The binder, an antibody Fv, covers a largely hydrophobic helical face and the neighbouring loop of a DUF306 domain-containing protein from an unclassified Devosia. All structures and outcomes here are computed predictions, not measurements.

Target: MSLRSLPLVCLLAIATASPAFAGGSLLYGNWALEELRDGVVTPGVRTTLQVEPDGRASGSGGCNSFGGGVTINDNALQFTDIAWTEMACEPATMAQEASFFAVLAATVKFHAEPGVLVLIDSAGSKLATLRAL

Starting design: VH: DVQLQESGPSLVKPSQTLSLTCSVTGDSITSGYWSWIRKFPGNRLEYMGYVDTDGDAFYNPSLKSRISITRDTSKNQYYLDLNSVTTEDTATYYCANQGFDYWGQGTLVTVSA VL: DIVLTQSPATLSVTPGNSVSLSCRASQSGIAAIHWYQQKSHESPRLLIKYNAFLMSGIPSRFSGSGSGTDFTLSINSVETEDFGMYFCQQQYGNRYTFGGGTKLEIK

Folding the sequences together gives this model.
């Protein structure tokens, strides 16, 4: 009758520091709109957002360019002093643009992962999903 | 910084053309979109249309056979022509940029025999 | 096209109280609502764009909310300069229509 003792293997997990999942560094960059909760993303209509470390935000709604500020504190995000050009384009382009500007106005939080940005309203609901460019 | 001012007759007879001018200062008319809006007695607002940066116009479908919006870039002015007016066209007429953050003071046009 | 129904047609309020003005669209599919104030003998003044963007120079007691077919302009602690007409305007693409307005008056 042989007793087998199993060796205790101490698995040392090498804890790599995750990239800044607080969202600040992952938030900064160039983003393209992929999905809207309250609207349609039309093929061929390009909506973009650039967020810079100095608190600037800019991009295109699809027809019009926009620019302004952003305040960031942990996962809190508020777009401020947004202004836009006032061109007219085809109705589907204008509808996507207006829905996206409404998303910017309603955003109070974000969630960022590598390549993915989610904008979130005050009820914790997803407003839009953007993909890194 | 941007200012708009309407000018034209305050009285127009039925069946005639209502013609108004909007003078723009503080910005070039070629760098934006410029609109006409009217307010009827009883406070109902109606968007009439705009002229774009290329001088092309868009019209409210309810007016499309009667309305013309044009511009003169050398005068920094744009214009409203509304054909075949009736007493139902009596309103205060406003010019505004397409963002609607700059408006003229408005001009009352009465259509009466 | 889309009809905007503003309610109430008239709202009487004592200064210092808070109010909410309703704008209801006849159907979904609008992209955004914009809000205007017009006082007697003045031109309309843009307050809010794209449902909730407060315009520069507009007091923070004004706010906008809503989505789909139901939109609200809120005024926290009404001041005497706030009395006048309030209009919502729908935007779908490059088409615009106005609501019938709400008159805000002193109680």
């Amino acid at each position: 009758m042989s007793l087998r003792s199993l060796p205790l293997v101490c698995l040392l997990a090498i804890a790599t520091a995750s990239p800044a999942f607080a969202g600040g560094s992952l938030l900064y960059g160039n983003w393209a709109l992929e999905e809207l909760r309250d609207g349609v993303v039309t093929p061929g209509v390009r909506t973009t957002l650039q967020v810079e470390p100095d608190g600037r935000a800019s991009g295109s709604g699809g027809c019009n360019s926009f620019g302004g500020g952003v305040t960031i504190n942990d996962n809190a995000l508020q777009f401020t002093d947004i202004a836009w050009t006032e061109m007219a384009c085809e109705p589907a382009t204008m509808a996507q643009e207006a829905s996206f500007f409404a998303v910017l106005a309603a955003t109070v939080k974000f969630h960022a992962e590598p390549g993915v940005l989610v904008l979130i309203d005050s009820a914790g609901s997803k407003l839009a999903t953007l993909r890194a460019l | 910084d941007v200012q708009l001012q309407e000018s034209g007759p305050s009285l127009v007879k039925p069946s005639q053309t209502l013609s108004l001018t909007c003078s723009v200062t503080g910005d070039s008319i070629t760098s934006g979109y410029w609109s006409w809006i009217r307010k009827f007695p009883g406070n109902r607002l109606e968007y009439m249309g705009y002229v774009d940066t290329d001088g092309d116009a868009f019209y409210n479908p309810s007016l499309k056979s009667r309305i013309s919006i044009t511009r003169d870039t050398s005068k920094n002015q744009y214009y409203l022509d509304l054909n075949s007016v009736t007493t139902e066209d009596t309103a205060t007429y406003y010019c505004a940029n397409q963002g609607f953050d700059y408006w003229g003071q408005g001009t009352l046009v009465t259509v009466s025999a | 096209d889309i009809v905007l129904t503003q309610s109430p047609a008239t709202l009487s309020v004592t200064p210092g109280n808070s109010v909410s003005l309703s704008c209801r669209a006849s159907q979904s599919g609008i992209a955004a609502i914009h809000w205007y104030q017009q006082k007697s003998h003045e031109s309309p003044r843009l307050l809010i764009k794209y449902n909730a963007f407060l315009m520069s120079g507009i007091p923070s007691r004004f706010s906008g909310s809503g989505s789909g077919t139901d939109f609200t302009l809120s005024i926290n602690s009404v001041e005497t300069e706030d009395f006048g007409m309030y209009f919502c305007q729908q935007q779908y693409g490059n088409r615009y229509t106005f609501g019938g307005g709400t008159k805000l008056e002193i109680k």

H: and L: mark the binder's heavy and light chains; unprefixed residues belong to the target. Numbering is sequential along each chain.

## Step 1

Problem: Do H:Y33V and L:A32Q compromise predicted recognition?

Solution: Yes, severely. H:Y33 originally packs against M87 and A88 and hydrogen-bonds to the A88 backbone, while L:A32 touches A98. The variant has no reliable placement. Lost tyrosine contacts or crowding by glutamine could be responsible.

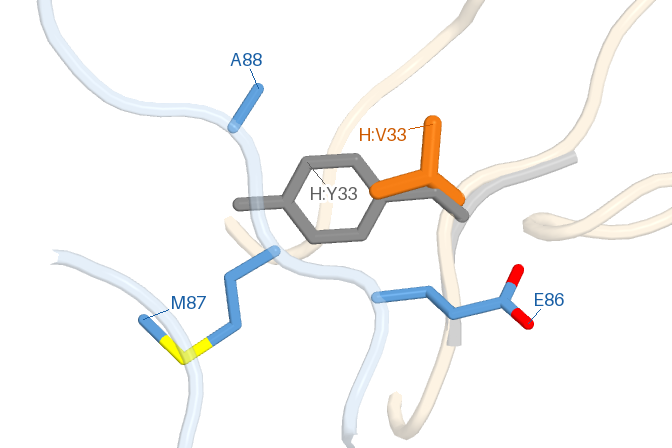
H:Y33V overlaid on the earlier pose near E86, M87 and A88, with the old side chain gray, the new orange and the target blue. The close-ups each come from a single predicted structure, whose polar contacts are dashed; the discussion ignores those that don't recur across predictions.

## Step 2

Problem: Is L:Y50F with L:G93V predicted to improve on the current lead?

Solution: No, it is a step backward. Phenylalanine keeps tyrosine's contacts with W84, A98, F101 and A102, and valine, like glycine, only grazes P91. L:A31 leaves A98. The missing hydroxyl or a stiffer loop may matter.

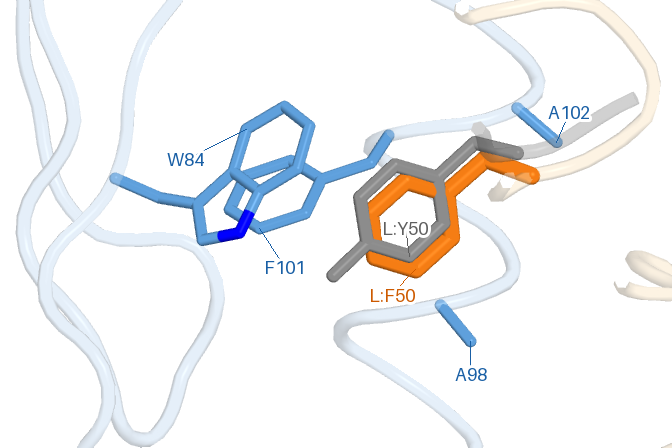
L:Y50F beside W84, A98, F101 and A102.

## Step 3

Problem: What would you expect from H:Y33R with L:Y92L?

Solution: Expect much weaker binding. The tyrosines contact M87 and A88 and brush A95, respectively; without them no dependable pose emerges. Charged arginine may suit that nonpolar loop patch poorly.

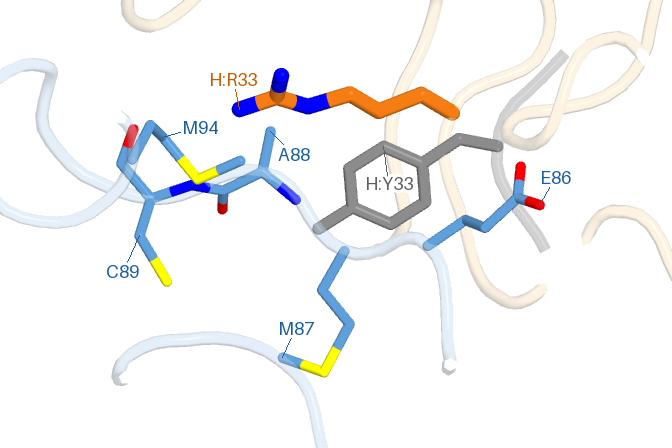
H:Y33R overlaid on the earlier pose near E86, M87 and A88.

## Step 4

Problem: Does L:Q91Y with L:Y92H bind less well than the current lead?

Solution: Yes, less well in the prediction. The original residues skim M94 and A95. The binder now sits differently, with L:Y91 against L26, E113 and P114, and L:H92 lacking a steady partner. Tyrosine's bulk may not fit the original arrangement.

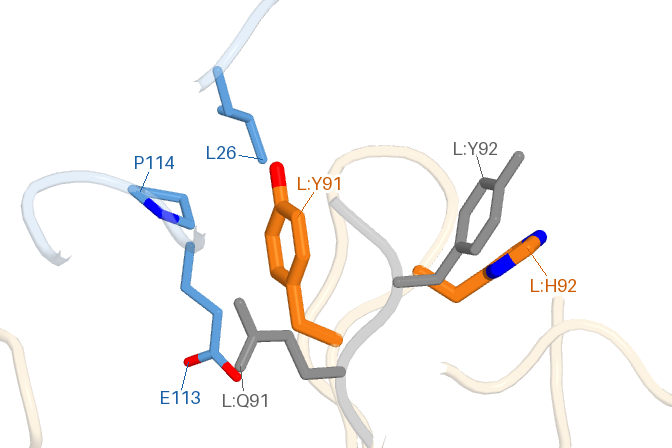
L:Q91Y and L:Y92H near L26, E113 and P114, with the old binder overlaid on the new pose.

## Step 5

Problem: Do H:N97K and L:Y50G compromise predicted recognition?

Solution: Yes, badly. H:N97 only brushes E86, but L:Y50 spans four hydrophobic residues. No trustworthy pose remains, plausibly because glycine leaves that surface uncovered.

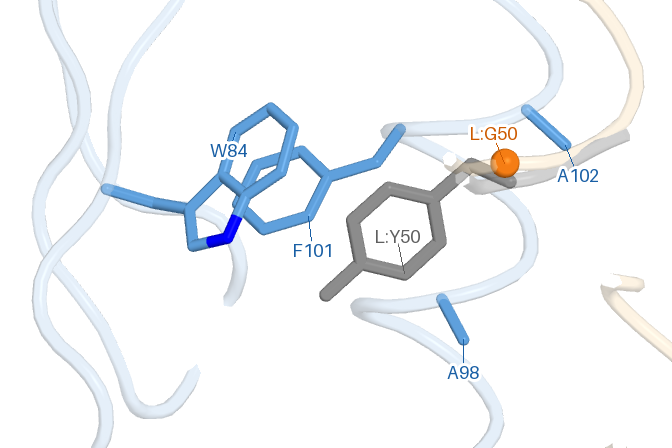
L:Y50G overlaid on the earlier pose near W84, A98, F101 and A102.

## Step 6

Problem: Is H:Y33V with L:Q91M predicted to be an improvement?

Solution: Yes, and this becomes the current lead. Valine keeps nonpolar contact with M87 but gives up A88, and L:M91 loses glutamine's faint touch on M94. These contacts do not explain the gain. Since valine is tolerated here, suspicion in step 1 shifts to L:A32Q.

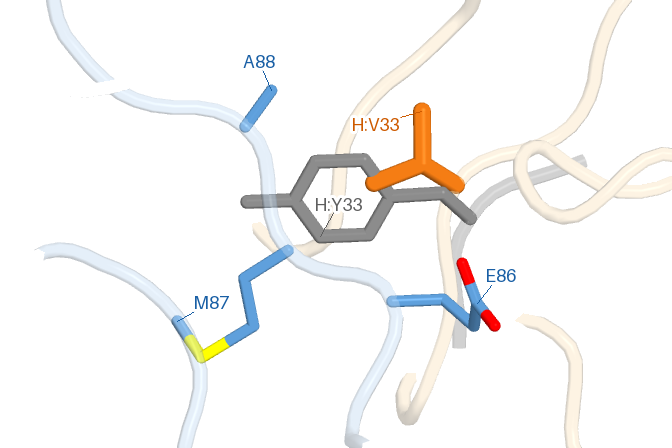
H:Y33V beside E86, M87 and A88.

## Step 7

Problem: What would you expect from H:Y50F with L:K49H?

Solution: Expect far weaker binding. Both positions keep their packing partners, A88 and W84 respectively, so packing offers no explanation. Losing lysine's positive charge near E86 is one possibility.

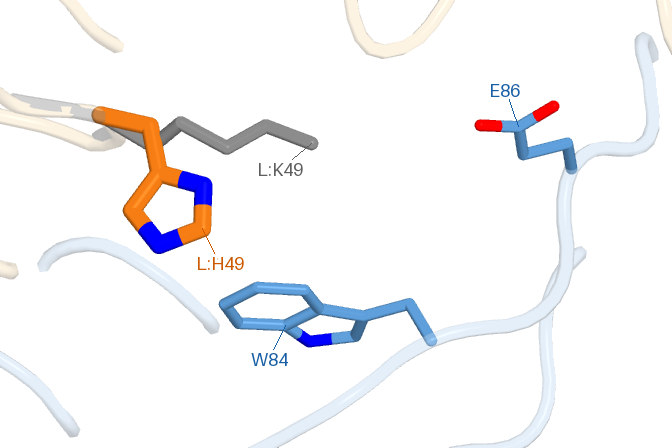
L:K49H beside W84 and E86.

## Step 8

Problem: Does H:Q98H with L:A31G bind less well than the current lead?

Solution: No, it is predicted to bind better, and both changes carry forward. Histidine packs against A88, where glutamine merely grazed E86. Glycine trades alanine's packing against A95 and A98 for light contact with those two, S99 and A102, perhaps letting the helix approach more closely.

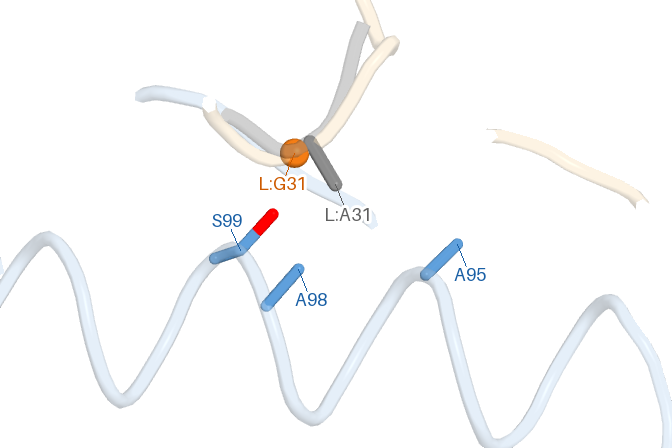
L:A31G beside A95, A98 and S99.

## Step 9

Problem: Do L:A32V and L:Y92H compromise predicted recognition?

Solution: Yes, greatly. Valine still meets A98, but histidine only skims A95, where tyrosine now packs in the current lead. L:A52 also loses A105. A larger residue at L:32 may hold the helix away, though the smaller ring could also be responsible.

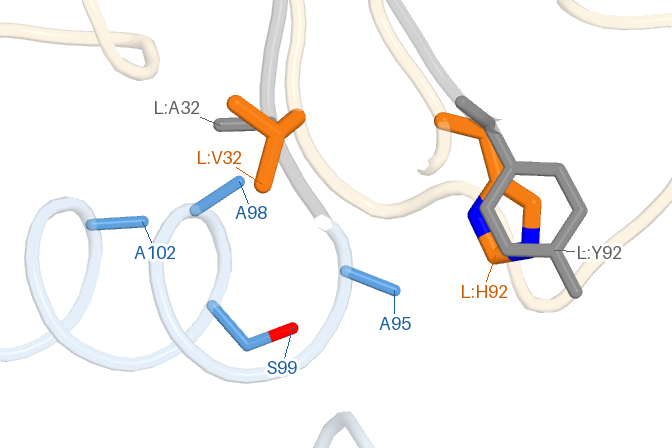
L:A32V and L:Y92H beside A95, A98, S99 and A102.

## Step 10

Problem: Is L:F53L with L:N94Q predicted to be an improvement?

Solution: No, it is a large setback. Phenylalanine reaches I82, W84, L104 and A105; leucine keeps only W84 and A105, suggesting it underfills the patch. L:94 stays disengaged. The pose shifts, breaking the current lead's L:K49–E86 salt bridge and L:A52–A105 contact.

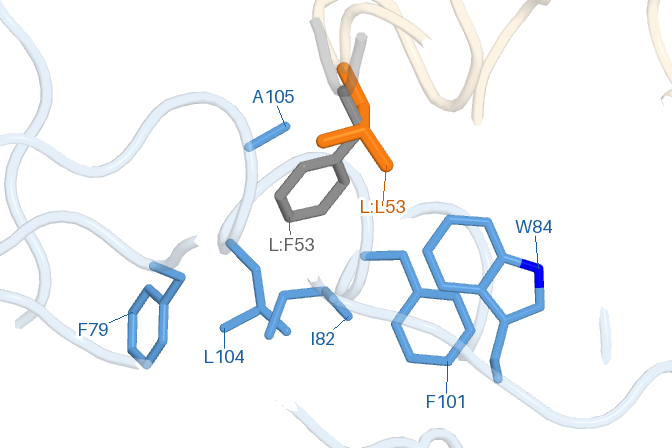
L:F53L beside I82, W84, L104 and A105.

## Step 11

Problem: What would you expect from H:V33E with L:N51K?

Solution: Expect considerably weaker binding. Glutamate gives up valine's packing against M87 and brings negative charge near E86, probably an unfavorable exchange. Lysine packs against A102, which asparagine only brushes, and L:S67 gains D38. However, L:Y50 loses A102, H:T53 loses M87 and L:A52 loses A105.

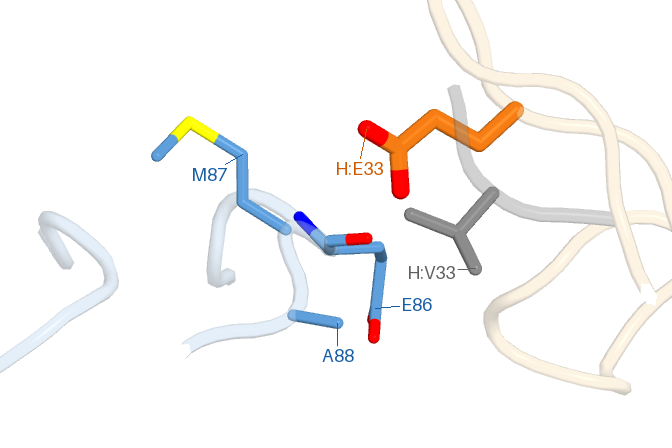
H:V33E beside E86, M87 and A88.

## Step 12

Problem: Does L:Y50L with L:A52W bind less well than the current lead?

Solution: Yes, far less well in the prediction, with no credible pose. Leucine removes the ring covering W84 and the helix, while tryptophan may be too large where alanine meets A105.

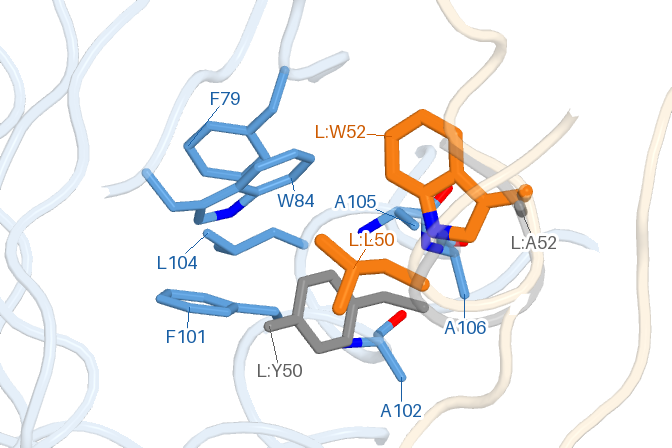
L:Y50L and L:A52W overlaid on the earlier pose near W84, F101, A102 and A105.

## Step 13

Problem: Do L:Y50V and L:F53L compromise predicted recognition?

Solution: Yes, severely. The binder shifts, and both positions abandon the patch around W84: valine lands on S65 and F66, leucine on S58. The two rings together appear to hold the binder in place.

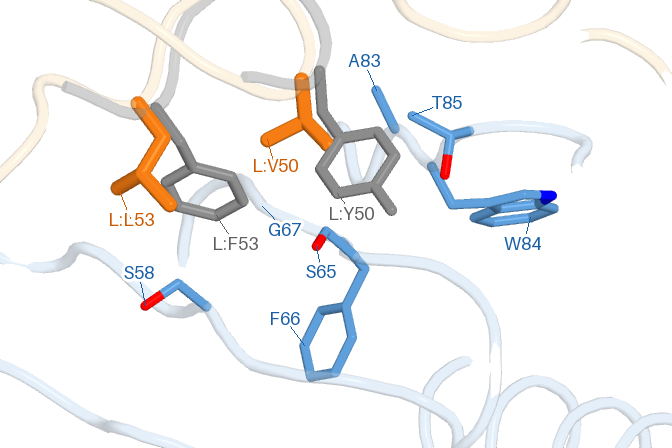
L:Y50V and L:F53L near S58, S65 and F66, with the old binder overlaid on the new pose.

## Step 14

Problem: Is H:H98N with L:F53I predicted to be an improvement?

Solution: No, it is much worse. Isoleucine, like leucine, misses I82 and L104. Asparagine swaps packing against A88 for a hydrogen bond to the C89 backbone. The heavy chain slides from M87 and A88 toward C89, E90 and P91, apparently a poor trade.

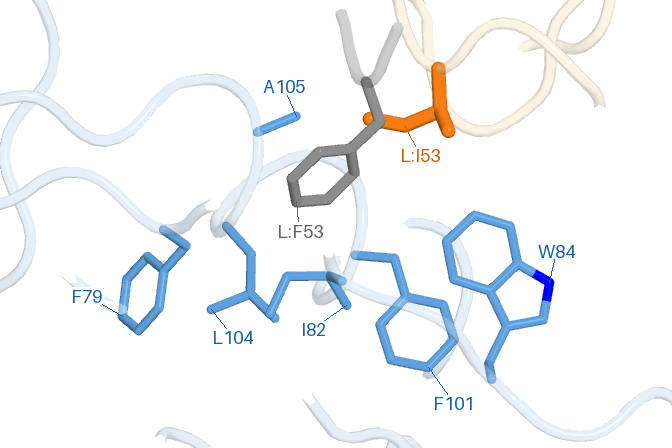
L:F53I beside I82, W84, L104 and A105.

## Step 15

Problem: What would you expect from L:Y50I with L:G93M?

Solution: Expect much weaker binding, with no reliable placement. Isoleucine is hydrophobic but probably cannot match tyrosine's broad coverage of W84 and the helix. Methionine also adds bulk where glycine grazes P91.

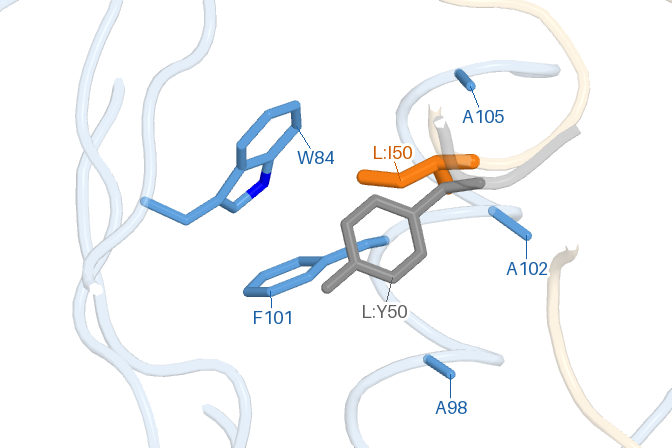
L:Y50I overlaid on the earlier pose near W84, A98, F101 and A102.

## Step 16

Problem: Does H:G32K with L:N94Y bind less well than the current lead?

Solution: No, it is predicted to bind better, and both changes stay. Neither original residue has a steady partner. Tyrosine now packs against P91, a favorable ring pairing, and lysine just reaches acidic E86. H:N97 gains a hydrogen bond to E86 and L:N51 packs against A102, although the L:K49 salt bridge disappears.

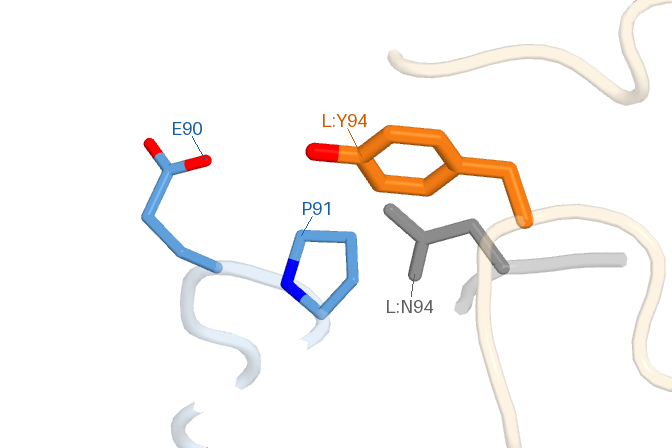
L:N94Y beside E90 and P91.

## What the predictions favor

The best design comes from step 16 and combines H:G32K, H:Y33V, H:Q98H, L:A31G, L:Q91M and L:N94Y. It is predicted to bind far better than the start, with a confidently modelled interface.

Final design: VH: DVQLQESGPSLVKPSQTLSLTCSVTGDSITSKVWSWIRKFPGNRLEYMGYVDTDGDAFYNPSLKSRISITRDTSKNQYYLDLNSVTTEDTATYYCANHGFDYWGQGTLVTVSA VL: DIVLTQSPATLSVTPGNSVSLSCRASQSGIGAIHWYQQKSHESPRLLIKYNAFLMSGIPSRFSGSGSGTDFTLSINSVETEDFGMYFCQQMYGYRYTFGGGTKLEIK

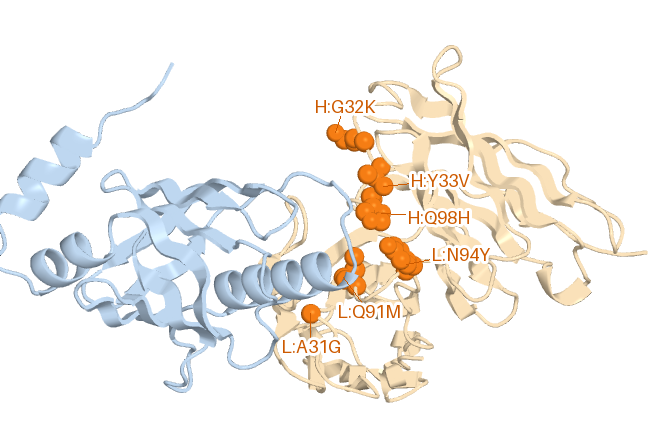
The final complex, with the target pale blue, the binder pale orange and side chains differing from the start as orange spheres.

Because the changes come in pairs, individual preferences are inferences. The predictions favor aromatic rings on the hydrophobic face: tyrosine at L:50 over W84, A98, F101 and A102, and phenylalanine at L:53 over I82, W84, L104 and A105. Small residues suit L:31, L:32 and L:52 along the helix, where the L:G31 backbone hydrogen-bonds to S99. Tyrosines at L:92 and L:94 cover P91, with L:Y92 also reaching A95.

On the loop, M87 and A88 accept valine at H:33 alongside H:Y50 and H:T53, while E86 appears to favor hydrogen-bond donors and nearby lysines. The predictions argue against replacing the rings at L:50 and L:53 with aliphatic side chains, enlarging L:32 or L:52, and placing charge at H:33.